The target was a bacterial ABC transporter ATP-binding protein.

Target sequence: MIQINNLQKRFGEKTAVNIDNYLISQGDMLGLVGNNGAGKTTLFRLILDLLQADRGNVTINDIDVSQSEDWKRFTGAFIDDGFLIDYLTPEEYFYFIGKMYGLKKEEVDERLVPFERFMNGEVIGQKKFIRNFSAGNKQKIGIISAMLHHPQLLILDEPFNFLDPSSQSIIKQLLQKYNEEHGATVIISSHNLNHTVDVCPRIALLEHGVIIRDIENENNSAEKELEAYFNVSVEEKVETENDTDEETPEEEQA

Starting minibinder sequence: SVIEEASELFEEAKEVVAEAKEPNKDLMKELLELLIKYKKDGLINRKKNEFFRWRVKLARAVAKK

Co-folded model of the target and the binder:
């Protein structure tokens, strides 16, 4: 599905991503774990051609992502609330996204049914623009919109952020079912190992832009193997507690 | 700059609309109108440029089919 070849991205003297060779297979459900600043979002932006690599390339189904747009037809992604049209209501946004992929309004309505518990009555029918929703409900809108066209590749950056525990549990189940029922490749990032251990049979640990572990997770076995790394990261947990504000990576030049 | 990137996106989106055939032409006009509204209201930023670039590129790929 995804092949990373000698991929490097620098910002000044900092190398944010440096991955020699990495393969994500069709049908994988991969958890990308690492502390904030480890390069997870930068890697996703390189895969999605939102950011140009300084060296190397990424292919999706043998398509160099920088040389063609064809892979976008079967790719769903949600990186942050920048992926929303916040002048629209959730319904208007879902219908707009559906049209881009050739879905009729009725087809979109049918595809929203599995997300009814996830939305918890707080998204549809509220008669307000997306910009006026909570961070948690914006997150739900973004995740749902990335899945409407049933993509073969789904990339979600920190999908558990802003969600309460019950919503986190529901989306974990929905993503597992999606991977199993559609045979889709699903990649989720988290700075919290427990979220990925709960859902992902494969876990990659990213540190300083390098994949330093790539392990199988059977019956939560990856928790024990990665606990030592996270015990070191817990000793530096001032950064983790500060990451609860996640707003640090900023805002752009607004 | 963010504003220069947005101006480039506006021109690319206009090209996509001019090249598109129905029914995709109406969808591409909707995308262009949304981009214009963000610029008019002073809400252009890096995240919105990335979103619109993604969608304009997708629209162009779909239009070729």
């Amino acid at each position: 599905m995804i092949q990373i070849n000698n991929l490097q991205k620098r910002f000044g003297e900092k190398t944010a991503v440096n991955i020699d060779n990495y393969l994500i297979s069709q049908g994988d459900m991969l958890g990308l774990v690492g502390n904030n600043g480890a390069g997870k979002t930068t890697l996703f932006r390189l895969i999605l051609d939102l950011l140009q690599a300084d060296r190397g390339n990424v292919t999706i189904n043998d398509i160099d992502v920088s040389q063609s747009e064809d892979w976008k037809r079967f790719t769903g992604a949600f990186i942050d609330d920048g992926f929303l049209i916040d002048y629209l209501t959730p319904e208007e946004y879902f219908y707009f996204i559906g049209k881009m992929y050739g879905l009729k309004k009725e087809e979109v309505d049918e595809r929203l049914v599995p997300f009814e518990r996830f939305m918890n009555g707080e998204v549809i029918g509220q008669k307000k623009f997306i910009r006026n929703f909570s961070a948690g409900n914006k997150q739900k809108i973004g995740i749902i919109s990335a899945m409407l066209h049933h993509p073969q590749l789904l990339i979600l950056d920190e999908p558990f952020n802003f969600l309460d525990p019950s919503s986190q549990s529901i989306i974990k189940q929905l993503l597992q079912k999606y991977n199993e029922e559609h045979g889709a490749t699903v990649i989720i990032s988290s700075h919290n190992l427990n979220h990925t251990v709960d859902v992902c049979p494969r876990i990659a640990l990213l540190e300083h832009g390098v994949i330093i572990r790539d392990i199988e997770n059977e019956n939560n076995s990856a928790e024990k193997e990665l606990e030592a790394y996270f015990n070191v990261s817990v000793e530096e947990k001032v950064e983790t507690e500060n990451d609860t504000d996640e707003e640090t990576p900023e805002e752009e030049q607004a | 700059s963010v504003i220069e990137e947005a101006s480039e996106l506006f021109e690319e989106a206009k090209e996509v609309v001019a090249e598109a055939k129905e029914p995709n032409k109406d969808l591409m006009k909707e995308l262009l109108e949304l981009l214009i509204k963000y610029k008019k209201d002073g809400l252009i930023n890096r995240k919105k440029n990335e979103f619109f670039r993604w969608r304009v590129k997708l629209a162009r790929a779909v239009a070729k089919k």

All structures and binding outcomes here were computed, and none was tested by experiment.

The first candidate, p.Asp41Tyr + p.Lys47Gln + p.Phe51Leu, was predicted to bind far more weakly than the starting design. In binder helix 3, Lys47 had formed a salt bridge with target Asp81, and Phe51 had rested against target Phe83, Ile85 and Tyr93, whereas Asp41 in helix 2 had no stable contact. The candidate could not be placed reliably, so loss of the charge or the ring remained only a possible cause.

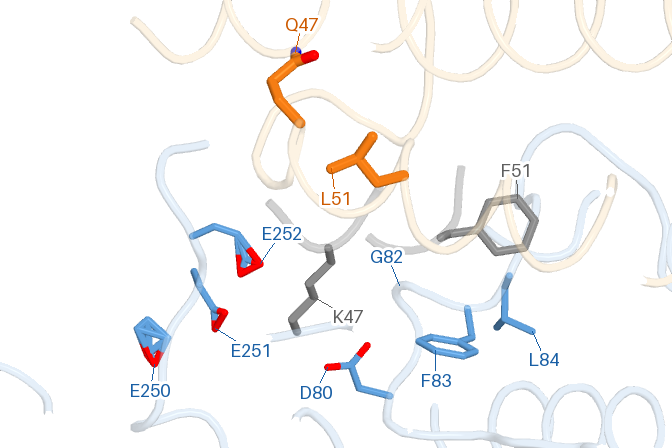
Mutations p.Lys47Gln + p.Phe51Leu superimposed on the earlier pose, with old side chains gray, new ones orange and target residues, including Asp80, Gly82 and Phe83, blue. The close-ups each come from a single predicted structure, whose polar contacts are dashed; the discussion ignores those that don't recur across predictions.

With p.Tyr38Arg + p.Asn45Gly + p.Phe51Val, predicted binding was much weaker. Binder Tyr38 in helix 2 had contacted target Tyr87, while the binder's loop residue Asn45 had no steady partner. No dependable complex emerged, perhaps because two aromatic contacts were removed at once.

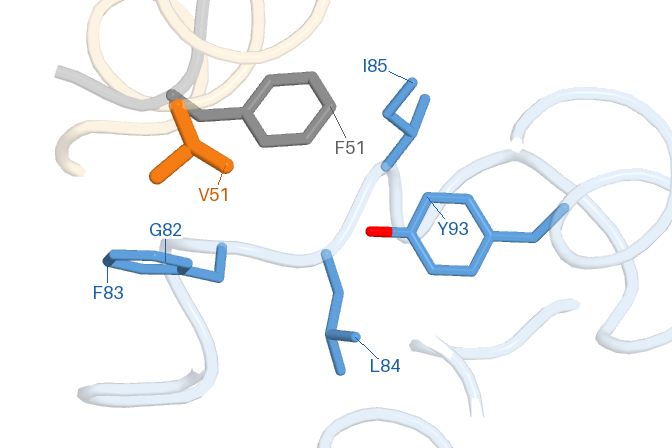
Mutation p.Phe51Val with target Phe83, Ile85 and Tyr93.

The combination p.Asp41Val + p.Asn45Arg + p.Val62Glu gave a far poorer predicted binder. Of the replaced residues, only Val62 in helix 3 had reached the target, grazing its Arg73 and Met100. The new binding mode was uncertain, and such sparse contacts did not explain the loss.

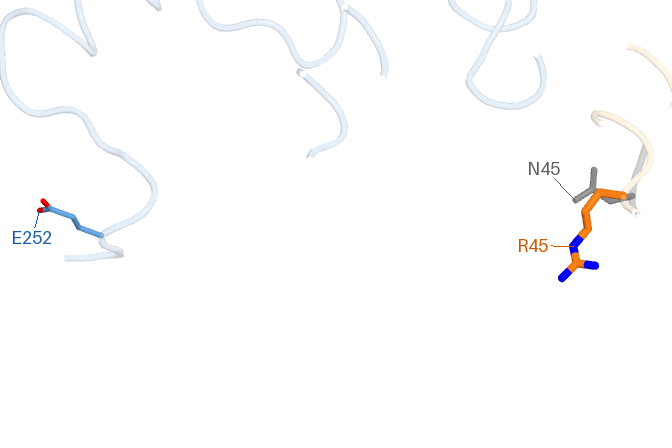
Mutation p.Asn45Arg with target Glu252.

Candidate p.Tyr38Phe + p.Lys47Glu + p.Lys57Ala was predicted to impair binding severely. Its position on the target was unresolved. Glutamate at binder position 47 might have been repelled by target Asp80 and Asp81, but the helix 3 lysine that had lain along target Glu69 and Lys72 and the Tyr38 hydroxyl were also removed.

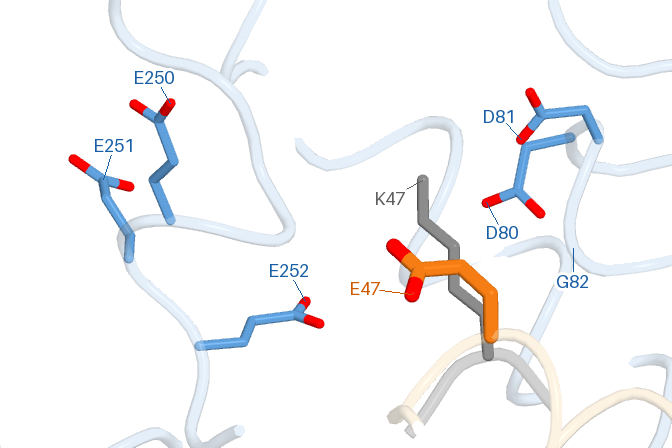
Mutation p.Lys47Glu with target Asp80, Asp81 and Gly82.

For p.Glu50Pro + p.Phe51Arg, predicted binding was far weaker, and no trustworthy pose was obtained. Binder Glu50 had paired with target Arg45. Proline removed that charge and may have distorted helix 3, while arginine probably suited the hydrophobic surroundings of binder Phe51 poorly.

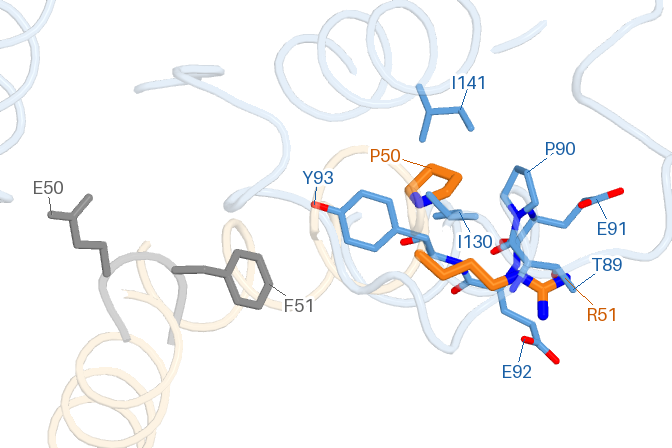
Mutations p.Glu50Pro + p.Phe51Arg superimposed on the earlier pose, with target Glu91, Glu92 and Tyr93.

On its own, p.Tyr38Arg made a poorer predicted binder. The arginine still met target Tyr87, as the tyrosine had, suggesting that a flexible, charged side chain was a less suitable neighbour for that ring.

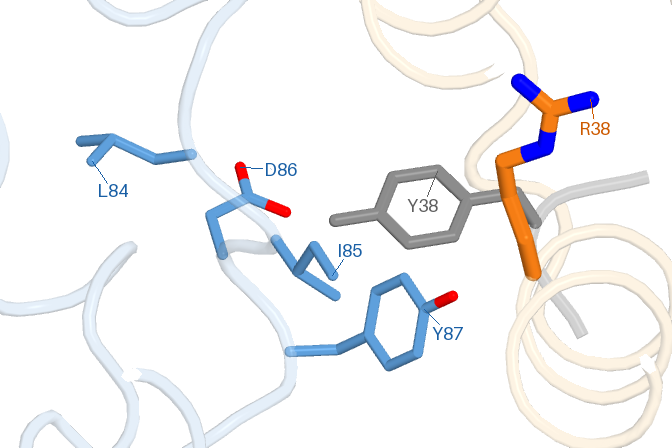
Mutation p.Tyr38Arg with target Asp86 and Tyr87.

The candidate carrying p.Lys48Thr + p.Phe51Tyr + p.Trp54Phe was predicted to bind much more weakly. In binder helix 3, Lys48 had donated a hydrogen bond to the backbone of target Leu84, and Trp54 had nestled among target Leu50, Trp71, Lys72 and Thr75. A lost hydrogen bond, an added hydroxyl or a smaller ring could each have mattered, but the new contacts could not be established.

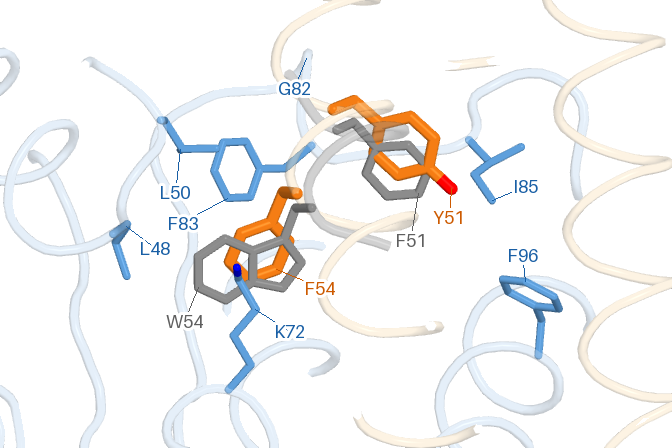
Mutations p.Phe51Tyr + p.Trp54Phe with target Leu50, Lys72, Phe83 and Ile85.

Introducing p.Glu30Leu + p.Ala59Gln was predicted to impair binding greatly. Binder Glu30 in helix 2 had contacted target Phe96 and formed a salt bridge with target Lys99, and Ala59 in helix 3 had brushed target Met100. Loss of the ion pair or crowding by glutamine was plausible, although the modelled complex was unreliable. The starting sequence remained the working design.

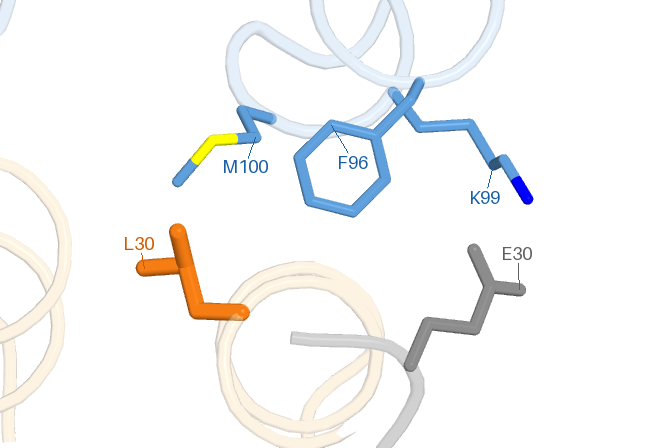
Mutation p.Glu30Leu superimposed on the earlier pose, with target Phe96, Lys99 and Met100.

With p.Tyr38Ala + p.Leu58Phe, predicted binding was stronger, and both mutations entered the working design. Binder Ala38 still touched target Tyr87. In helix 3, Phe58 took the leucine's place among target Lys72, Arg73, Met100 and Tyr101, where its larger ring may have filled the space better. Nearby, binder Glu50 gained contact with target Leu50, and binder Trp54 a backbone hydrogen bond to target Lys72, which binder Lys57 no longer reached.

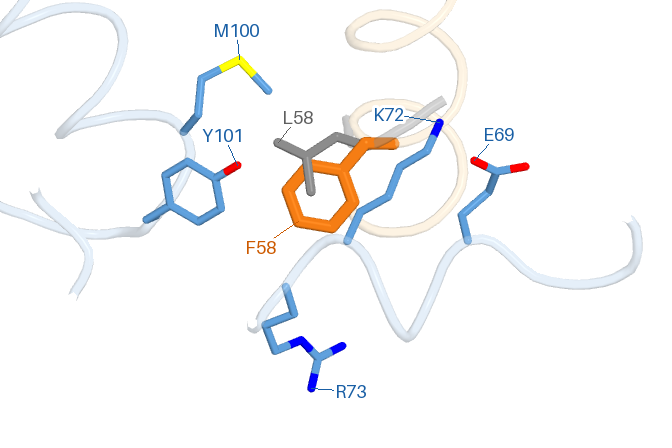
Mutation p.Leu58Phe with target Lys72, Arg73, Met100 and Tyr101.

Candidate p.Glu50Met + p.Ala61Leu + p.Lys65Gln was predicted to bind far more tightly and became the working design. Binder Met50 gave up the salt bridge to target Arg45 but lay against that residue and target Leu50. Leu61 in helix 3 kept the alanine's contact with target Glu69 and extended to target Arg73. At the binder's C terminus, Gln65 replaced a positive charge close to the same arginine. Added nonpolar contact and reduced repulsion probably helped, but their shares could not be separated.

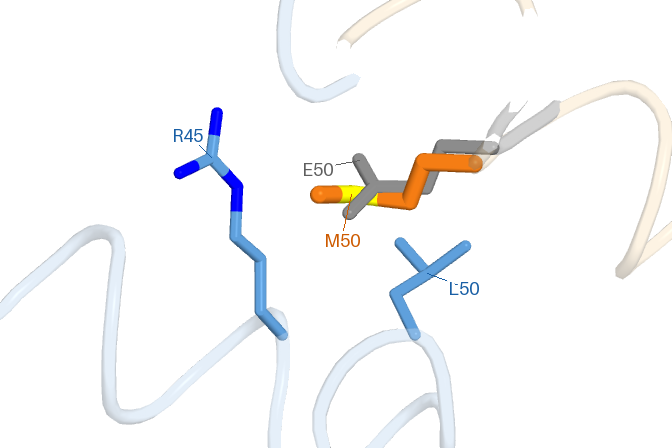
Mutation p.Glu50Met with target Arg45 and Leu50.

The mutation p.Phe58Asp produced a much poorer predicted binder. Aspartate stayed against target Lys72 and formed a salt bridge with target Arg73, but lost the ring's contacts with target Met100 and Tyr101. The ion pair apparently could not compensate for the missing hydrophobic packing.

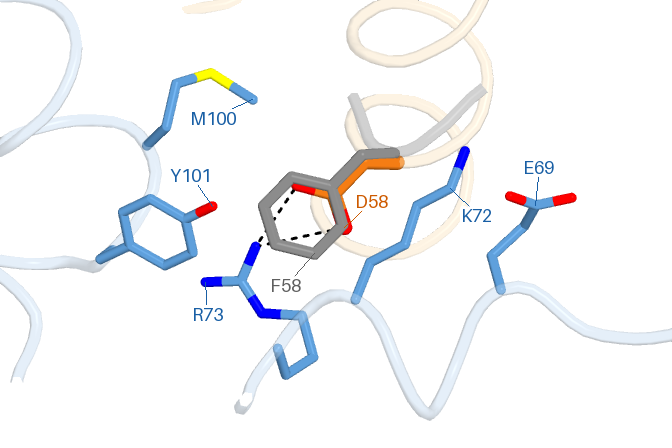
Mutation p.Phe58Asp with target Lys72, Arg73, Met100 and Tyr101.

After the reversion p.Phe58Leu, predicted binding was weaker than that of the working design. Leucine retained target Lys72, Met100 and Tyr101 as partners but not Arg73, and binder Trp54 lost its backbone hydrogen bond to target Lys72. This comparison isolated a benefit of Phe58 and suggested that the site rewarded a broad ring as well as nonpolar character.

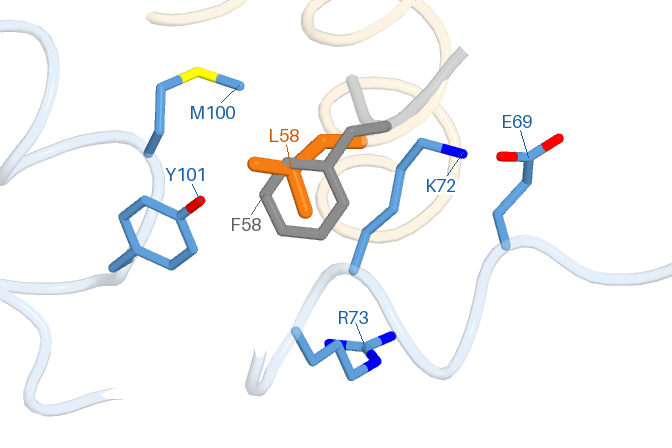
Mutation p.Phe58Leu with target Lys72, Arg73, Met100 and Tyr101.

In helix 3, p.Arg55Leu was predicted to improve binding and was carried forward. In the working design, Arg55 had formed hydrogen bonds to target Tyr93 and the backbone of target Phe83. Leucine instead settled against target Phe96 and Met100, perhaps covering this nonpolar patch without the cost of burying a charge. The gain came although binder Leu34 lost contact with target Tyr87, and binder Phe51 with target Leu50 and Asp80.

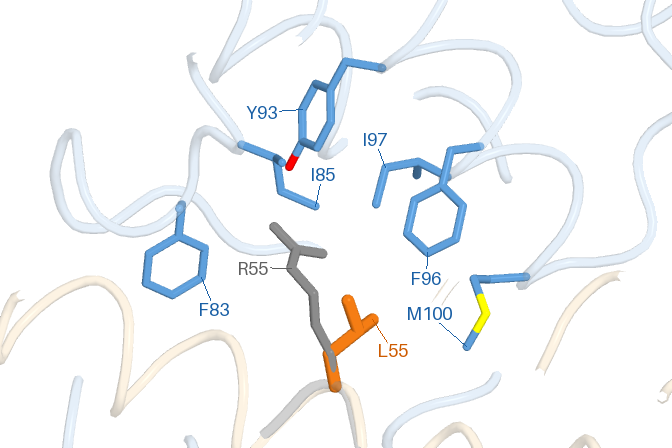
Mutation p.Arg55Leu with target Phe83, Tyr93, Phe96 and Met100.

The loop mutation p.Leu43Met left predicted binding essentially unchanged and was not retained. Either side chain leaned on target Tyr87, and binder Leu34 regained contact with that ring without evident benefit.

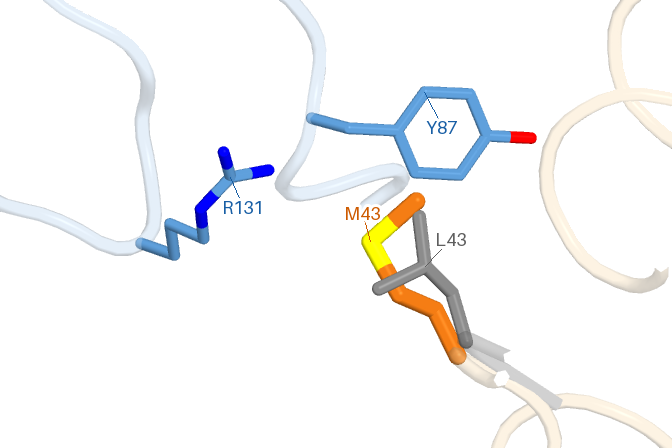
Mutation p.Leu43Met with target Tyr87 and Arg131.

Candidate p.Leu31Val + p.Lys47Tyr was predicted to bind about as tightly as the working design, which was kept. Binder Val31 in helix 2 preserved the contact with target Phe96, while Tyr47 exchanged the lysine's partner, target Asp80, for target Arg45 and Glu251. Changes elsewhere may have cancelled out: binder Lys57 gained a salt bridge to target Asp49, for example, while binder Leu55 lost contact with target Met100.

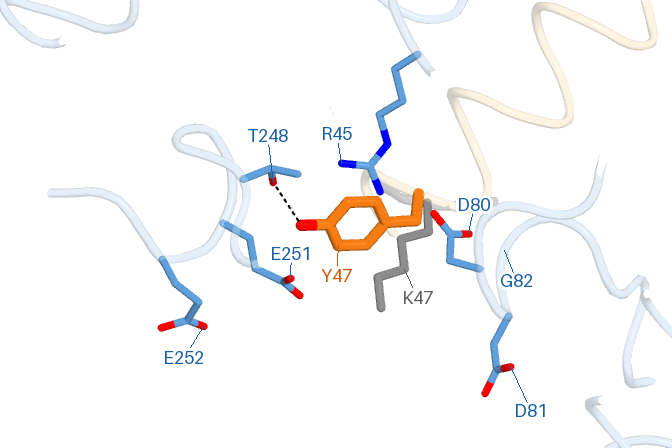
Mutation p.Lys47Tyr with target Arg45, Asp80 and Glu251.

The best design overall carried p.Tyr38Ala + p.Glu50Met + p.Arg55Leu + p.Leu58Phe + p.Ala61Leu + p.Lys65Gln. It was a far better predicted binder than the starting design, with a confidently modelled interface.

Final sequence: SVIEEASELFEEAKEVVAEAKEPNKDLMKELLELLIKAKKDGLINRKKNMFFRWLVKFARLVAKQ

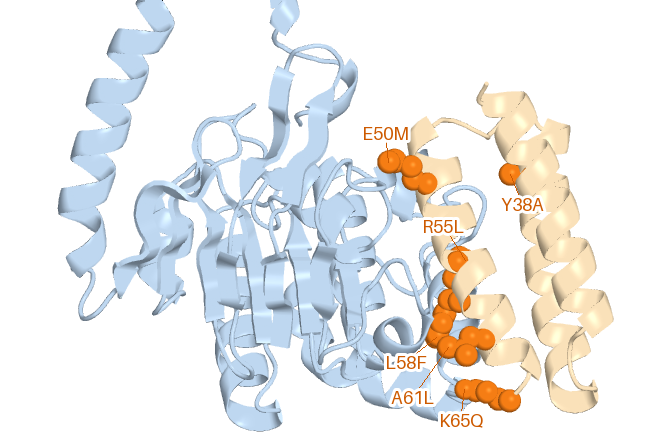
The final complex, with the target pale blue, the binder pale orange and side chains differing from the start shown as orange spheres.

Taken together, the predictions favored a largely hydrophobic face on binder helix 3. The clearest preferences, each isolated by a single mutation, were phenylalanine at position 58, against target Lys72, Arg73, Met100 and Tyr101, and leucine over arginine at 55, against target Phe96 and Met100. Nonpolar Met50 and Leu61 and neutral Gln65 were favored as a group. Binder Phe51 lay against target Gly82 and Phe83, and binder Trp54 against target Leu50, Trp71 and Lys72. Both rings seemed worth keeping, although they were only replaced alongside other mutations.

On binder helix 2, Leu27, Leu31 and Leu34 covered target Phe96, and Glu30 paired with target Lys99. Binder Lys37, Ala38 and Leu43 surrounded target Tyr87. The predictions tolerated methionine at binder position 43, and valine at 31 together with tyrosine at 47. They disfavored aspartate at 58 and arginine at 38 and, less conclusively, proline within helix 3, an acidic residue at 47 and a positive charge beside target Arg73.